# Shaping a nanobody against an ASPIC/UnbV domain-containing protein

The surface this nanobody covers on its target, an ASPIC/UnbV domain-containing protein, consists mostly of β-strands, where arginines and lysines lie among hydrophobic side chains and accessible backbone groups. All structures and effects on binding described here are computed, not measured.

Target sequence: MNGPAYLLRNDGGNADHWMEIKTVGRESNRDGIGARVEVRTGAERQIDEVRSGGSYLSQNDLRLHFGLGSHVMVDEVTLRWPSGRVDRLRKVPANRLIIVEEGKGLVRAQP

Starting nanobody: QVQLVESGGGLVQPGRSLRLSCAASGYILRFNDLAWYRQAPGKQRELVASIFVFGVTDYADSVKGRFTISRDNGKNTVYLQMNSLKPEDTAVYYCNVEDSDYWGQGTQVTVSS

Structure prediction before any mutation:
Amino acid sequence: MNGPAYLLRNDGGNADHWMEIKTVGRESNRDGIGARVEVRTGAERQIDEVRSGGSYLSQNDLRLHFGLGSHVMVDEVTLRWPSGRVDRLRKVPANRLIIVEEGKGLVRAQP
Amino acid sequence: QVQLVESGGGLVQPGRSLRLSCAASGYILRFNDLAWYRQAPGKQRELVASIFVFGVTDYADSVKGRFTISRDNGKNTVYLQMNSLKPEDTAVYYCNVEDSDYWGQGTQVTVSS
Repeated sequence: MNGPAYLLRNDGGNADHWMEIKTVGRESNRDGIGARVEVRTGAERQIDEVRSGGSYLSQNDLRLHFGLGSHVMVDEVTLRWPSGRVDRLRKVPANRLIIVEEGKGLVRAQP
Repeated sequence: QVQLVESGGGLVQPGRSLRLSCAASGYILRFNDLAWYRQAPGKQRELVASIFVFGVTDYADSVKGRFTISRDNGKNTVYLQMNSLKPEDTAVYYCNVEDSDYWGQGTQVTVSS
């Protein structure tokens, strides 16, 4: 069903954009638990923190999820690591997972 | 150990071109936003050009249309192509991994008649 996929979408709704961020610590713990991540789109800021749920089986996905509404690009991603280090990336396109390693930067992106 | 090494500076006449290179060792440049800065004698260091991880570029007004930042991820190198050079471009040029303490030692560019 190559051509008619458009018939299955909601033509009257807005597409919501997103970004997921996974942290990899170096000086901090390996998963980056406790890292605070801020995503800025225009005048809007969203902040979330990487948290452990206390069980490996229940907390294998430590990715942060940010809804971006109509924004197709994140202007700035700021990561404040438990070590006190701050890493930043700018002009990051929406709708992808980015993996950021403390002190290295964007080590991987998945559309 | 991270090292950034700038090269390609020199003495040139106004209107000529130079291409600066910054090669990194111990660090993978493609993972971060990169910039060129310059510092003229007696002046504060100023941002010249940025290239962001996904390829967007930005330039200081004084160099727009004359300078082009680019990167070659296969060579772990960032470049600054400087065309239509003016005496006001005379400075030491530094590459930098943005928001880091990683700086090169700089390369001198002198533009004089």

Numbering runs sequentially along each chain, without an antibody scheme. Each mutant is compared with the reference, the best design up to that point.

## The arginine pair and the hydrophobic patch

Introduced into the starting design, the CDR3 replacement D99G impairs predicted binding. The binder's aspartate forms salt bridges with target R88 and R90 and rests against R88. Glycine has no side chain to offer them, but the mutant cannot be placed reliably, so the cause is uncertain.

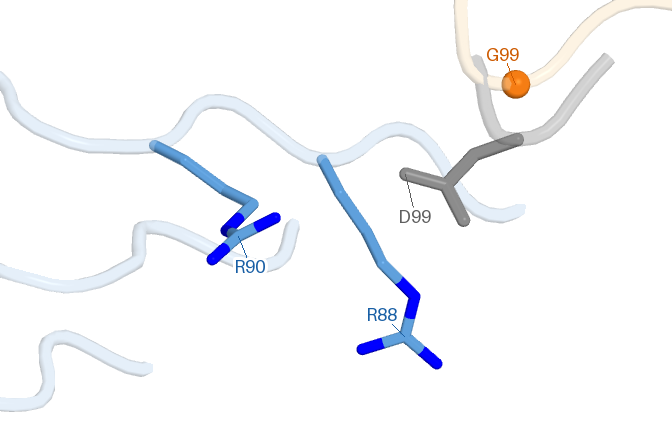
D99G beside target R88 and R90, with the old side chain gray, the new residue orange and target residues blue. The close-ups each come from a single predicted structure, whose polar contacts are dashed; the discussion ignores those that don't recur across predictions.

Relative to the reference, D99Q is predicted to disfavor complex formation. Glutamine is polar but lacks the charge that pairs with the two arginines. No dependable structure shows whether that is what matters, and the starting design stays.

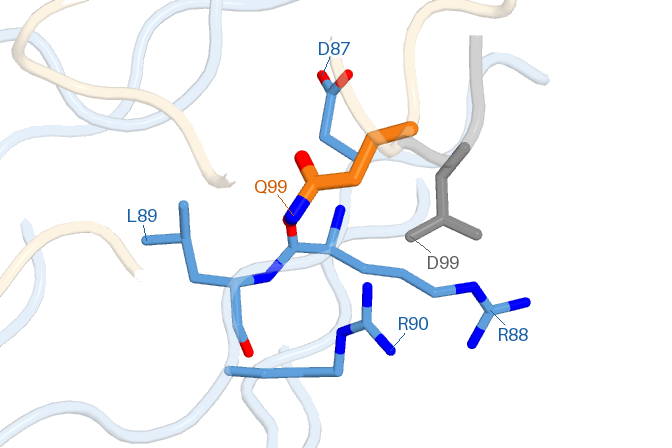
D99Q with target D87, R88, L89 and R90.

R30L/F54Y is predicted to make the nanobody a much poorer binder. Its R30 has no stable target contact, whereas F54 in CDR2 nestles into a largely hydrophobic patch of target V92, P93, R96, L106 and A109. A tyrosine hydroxyl may be costly to bury there, though the pose is unresolved and either replacement could be responsible.

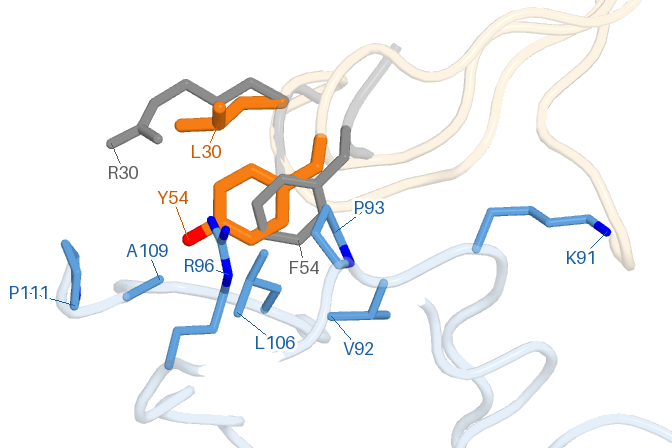
R30L/F54Y, with target residues including V92, P93, R96, L106 and A109.

Swapped into the reference, D99S boosts computed binding. Serine gives up both salt bridges and only grazes target V86, D87 and R88. Meanwhile the binder's E98 gains a salt bridge with target R90, and its V53 loses contact with target L106.

A charge at position 99 is therefore dispensable. The neighboring glutamate may compensate, although the contacts do not explain why glycine and glutamine fare differently. This mutant becomes the reference.

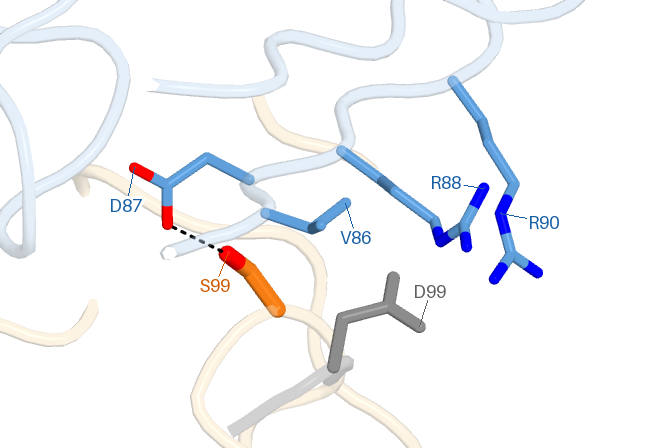
D99S with target V86, D87, R88 and R90.

Against this new reference, F52H/S100T is expected to strongly disfavor complex formation. The binder's F52 lies against target R90 and K91, while its S100 makes no lasting contact. Arginine and lysine have hydrocarbon stems, which a smaller, more polar histidine might cover less well. Without a trustworthy pose, that remains a guess.

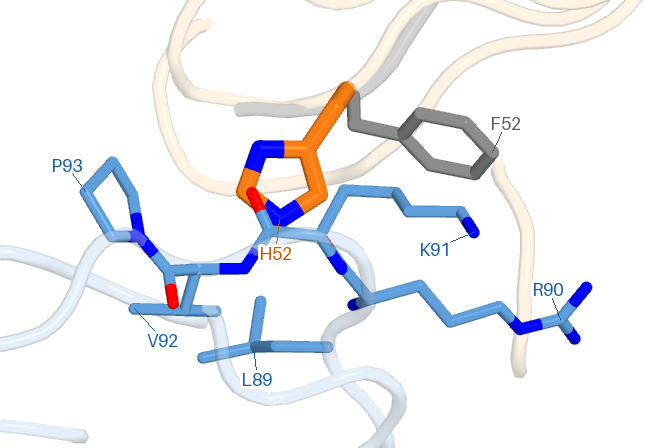
F52H laid onto the earlier design's pose, with target L89 through P93.

F54L/E98G is predicted to yield a poorer binder. Leucine still touches target P93, L106 and A109 but no longer reaches V92 or R96, and glycine loses the salt bridge to R90. The binder's V53 regains target L106, evidently without making up the difference. Either loss could account for the decline, and neither replacement is kept.

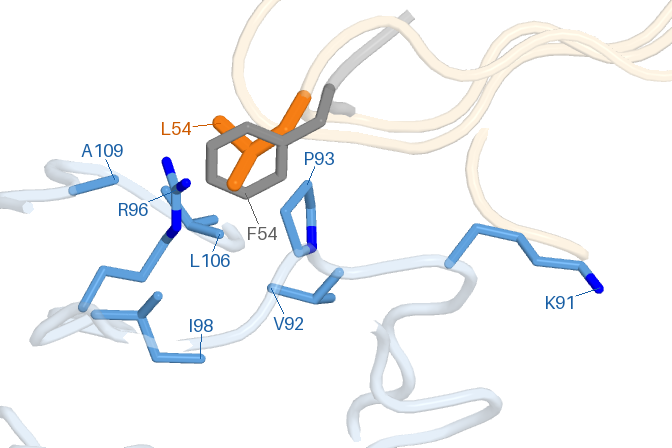
F54L, with target residues including V92, P93, R96, L106 and A109.

## CDR1 and CDR2 at the two lysines

Placed in the reference, N32D/F52E severely impairs modelled binding. The binder's N32 hydrogen-bonds to the backbone of target K104, and aspartate lacks its donor group. Glutamate removes the ring lying on target R90 and K91. No reliable pose emerges, so nearby positive charges are no guarantee that acidic residues will help.

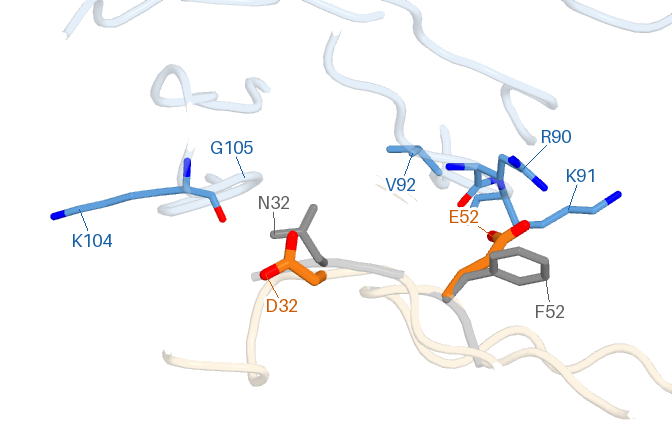
N32D/F52E laid onto the earlier design's pose, with target R90, K91, V92, K104 and G105.

In the calculations, N32E/F52Q seems to disfavor complex formation greatly. A longer, acidic side chain replaces the amide bonded to target K104, and a flexible amide replaces the ring on R90 and K91. Both contacts may suffer, but the mutant's placement is too uncertain to tell.

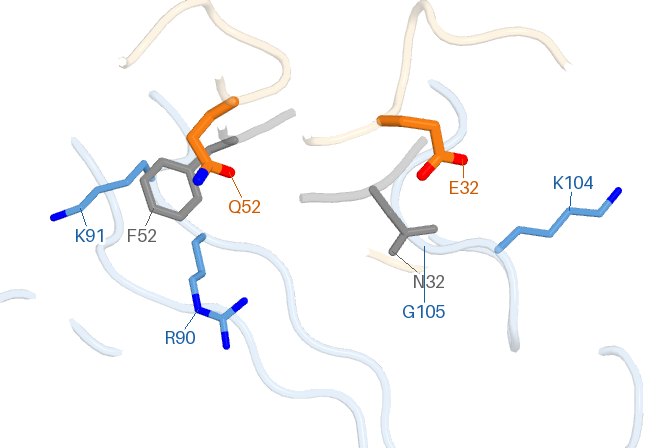
N32E/F52Q with target R90, K91, K104 and G105.

N32R/F52Y is predicted to make the nanobody a better binder. Arginine keeps a hydrogen bond to the backbone of target K104, adds one to that of G103, leans on K104 and forms a salt bridge with D87. Tyrosine preserves the ring's contact with target R90 and K91, while the binder's V53 trades target L89 for L106.

Arginine's reach and multiple donors plausibly help, but the gain belongs to the pair. Both replacements join D99S in the reference.

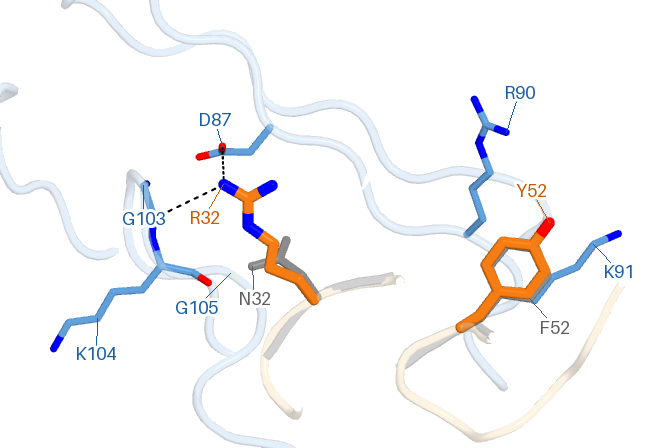
N32R/F52Y with target D87, R90, K91, G103, K104 and G105.

Swapped into that reference, R32Q/Y52L sharply weakens predicted binding. Glutamine cannot form the salt bridge with target D87, and leucine offers R90 and K91 no flat ring. These explanations rest on chemistry alone, since no convincing complex is found.

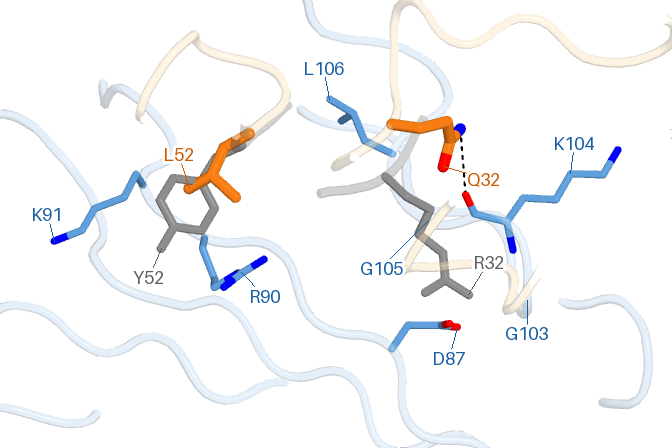
R32Q/Y52L with target D87, R90, K91 and G103 through L106.

## Packing on either side of the site

Relative to the reference, V56I/E98R is computed to strongly disfavor complex formation. The binder's V56 touches target K91, and its E98 now rests against target R88. Isoleucine adds just one carbon, whereas arginine reverses a charge beside the target's arginine pair. Repulsion is a reasonable suspicion, though there is no firm pose to support it.

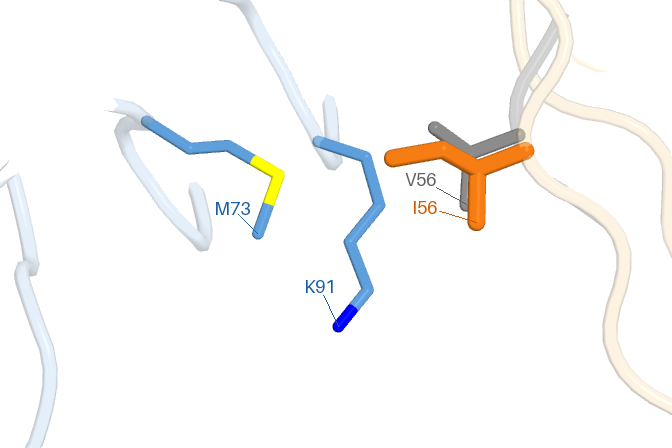
V56I with target M73 and K91.

F31L/V56I is predicted to give a better binder. Like phenylalanine, leucine at CDR1 position 31 lies along target K104, G105, L106 and V107 and pairs its backbone with that of L106. Isoleucine retains the contact with target K91, and the binder's D33 gains one with target L89.

Such similar contacts do not clearly explain the improvement. They do show that I56 can be accommodated, which points toward E98R as the previous mutant's problem. F31L and V56I are both carried forward.

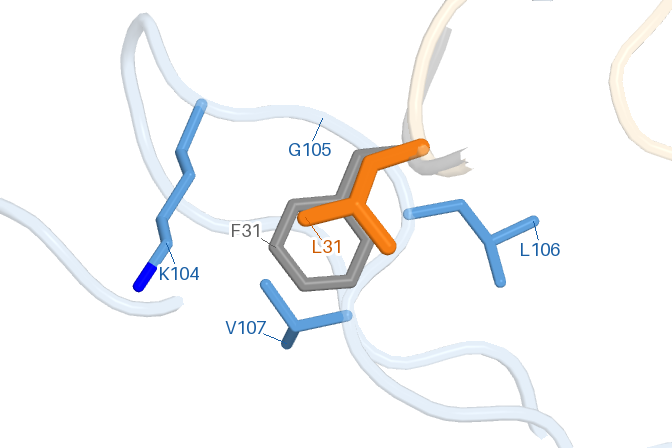
F31L with target K104, G105, L106 and V107.

## The strand backbones and the CDR2 rings

Introduced into the updated reference, D33W/Y52W greatly impairs computed binding. The binder's D33 touches target L89 and hydrogen-bonds to the backbone of R90, while its Y52 now hydrogen-bonds to R90 as well as covering R90 and K91. Two bulky tryptophans may crowd this strand and disrupt those bonds, although the mutant's position is unresolved.

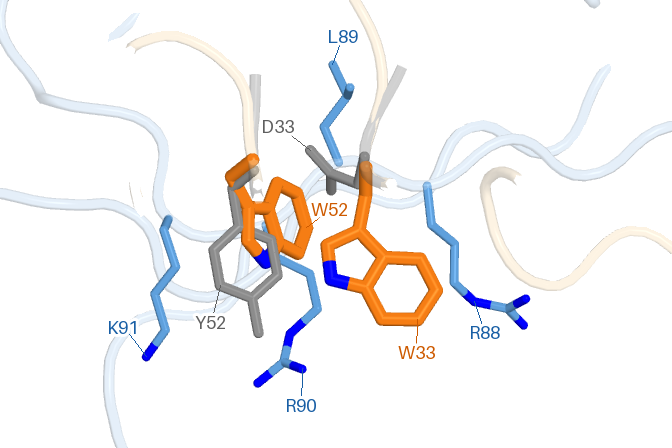
D33W/Y52W laid onto the earlier design's pose, with target R88 through K91.

R32N/V53Y is expected to disfavor complex formation by a wide margin. In this reference, the binder's R32 retains only its hydrogen bond to the backbone of target G103. Asparagine instead touches G105 and L106 and bonds to the L106 backbone. Tyrosine at 53 reaches target P93 and A109 in addition to L106.

However, the pose shifts: the binder's L31 loses target K104 and G105, and its D33 loses target L89. The larger residue at 53 may push the loops out of place, buying new contacts at the expense of existing ones.

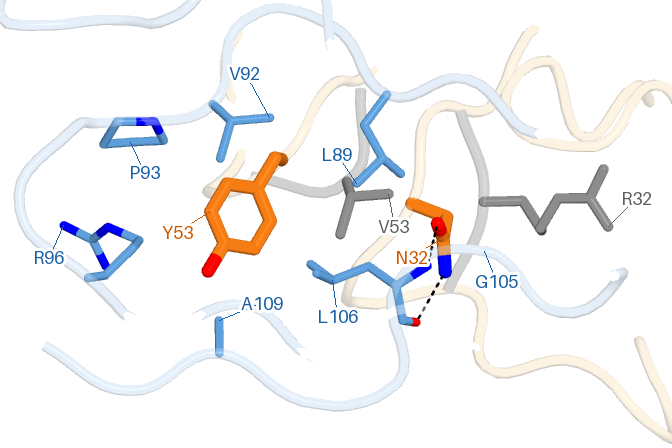
R32N/V53Y, with target residues including L89, P93, G105, L106 and A109.

Y52L/F54Y is predicted to leave the nanobody a far poorer binder. Leucine removes the ring and hydroxyl facing target R90 and K91, and tyrosine brings a polar group to the hydrophobic patch. No reliable pose results. Each replacement has appeared in another unfavorable pair, but neither has been tested alone.

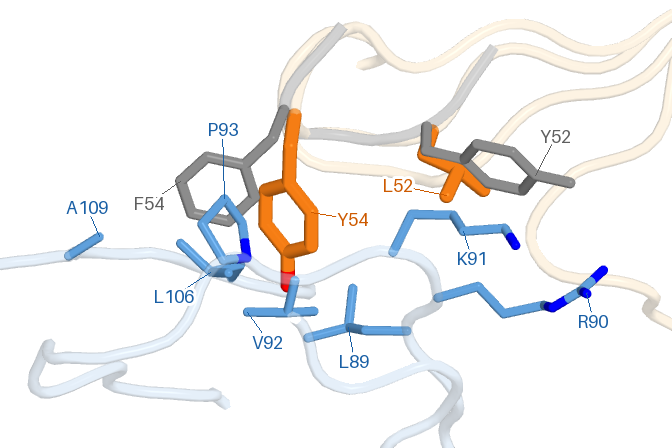
Y52L/F54Y laid onto the earlier design's pose, with target L89 through P93, L106 and A109.

Swapped into the reference, Y52F/F54Y markedly lowers predicted affinity. In effect, a hydroxyl moves from one ring to the other. Position 52 still covers target R90 and K91 but loses its hydrogen bond, while position 54 keeps V92, P93 and L106 but loses R96 and A109. Because phenylalanine served at 52 in earlier references, F54Y is the likelier cause.

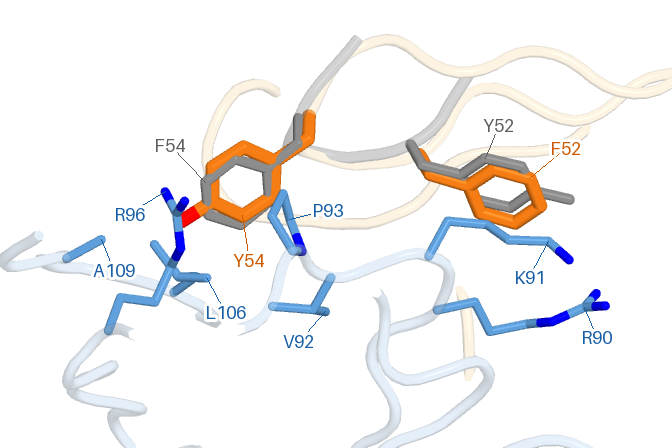
Y52F/F54Y with target R90 through P93, R96, L106 and A109.

In the models, L31S/Y52G seems to disfavor complex formation heavily. Serine preserves the backbone pairing with target L106 and adds another hydrogen bond there, but gives up the packing along K104 through V107. Glycine at 52 makes no persistent contact. The extra bond apparently cannot repay the loss of two packing surfaces.

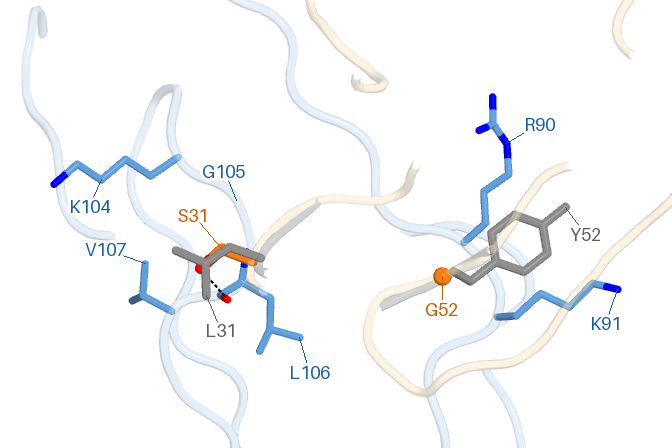
L31S/Y52G with target R90, K91 and K104 through V107.

Against the reference, L31F/E98Y is predicted to produce a poorer binder. Phenylalanine makes the same contacts as leucine, and tyrosine settles against target R90, which E98 now only brushes. The contacts leave the decline unexplained, though it is consistent with a preference for leucine at 31. The reference is unchanged.

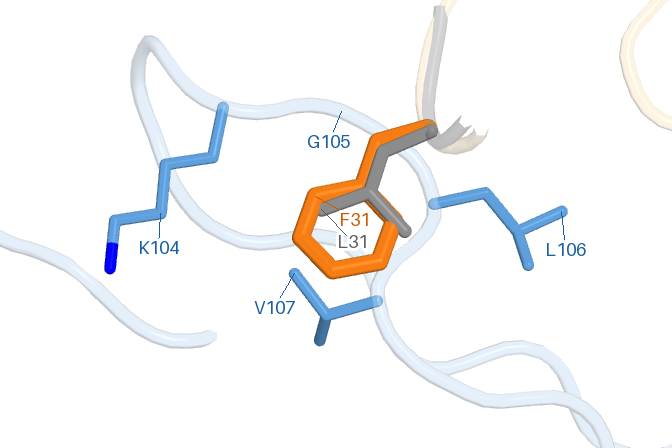
L31F with target K104, G105, L106 and V107.

## The interface as a whole

The best design carries F31L/N32R/F52Y/V56I/D99S. It is predicted to bind far better than the starting nanobody, and its interface is modelled with confidence.

Final sequence: QVQLVESGGGLVQPGRSLRLSCAASGYILRLRDLAWYRQAPGKQRELVASIYVFGITDYADSVKGRFTISRDNGKNTVYLQMNSLKPEDTAVYYCNVESSDYWGQGTQVTVSS

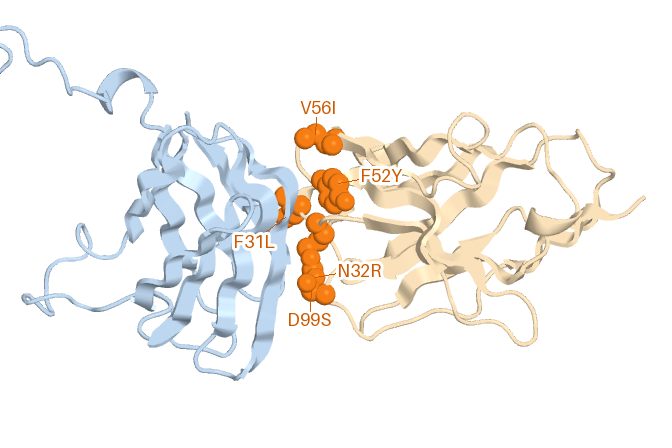
The final complex, with the target pale blue, the binder pale orange and side chains that differ from the start as orange spheres.

In CDR1, the predictions favor a hydrophobic residue at 31, probably leucine, lying along target K104 through V107 with its backbone bonded to L106. Beside it, they favor arginine at 32, reaching the backbone of target G103, and aspartate at 33, bonded to that of R90.

In CDR2, they favor tyrosine or phenylalanine at 52 across target R90 and K91, and phenylalanine at 54 in the hydrophobic patch, supported by compact aliphatic residues at 53 and 56. In CDR3, they favor serine at 99, which ends up bonded to the backbone of target R88 and is the only improvement isolated by a single replacement.

Designs are predicted to fare worse with glycine or glutamine at 99, acids at 32, nonaromatic residues or histidine at 52, tyrosine or leucine at 54, much more bulk at 33, 52 or 53, or E98 replaced. Apart from position 99, these warnings come from paired replacements. Despite this surface's positive charge, the predictions favor close packing and backbone hydrogen bonds over simply adding acidic side chains.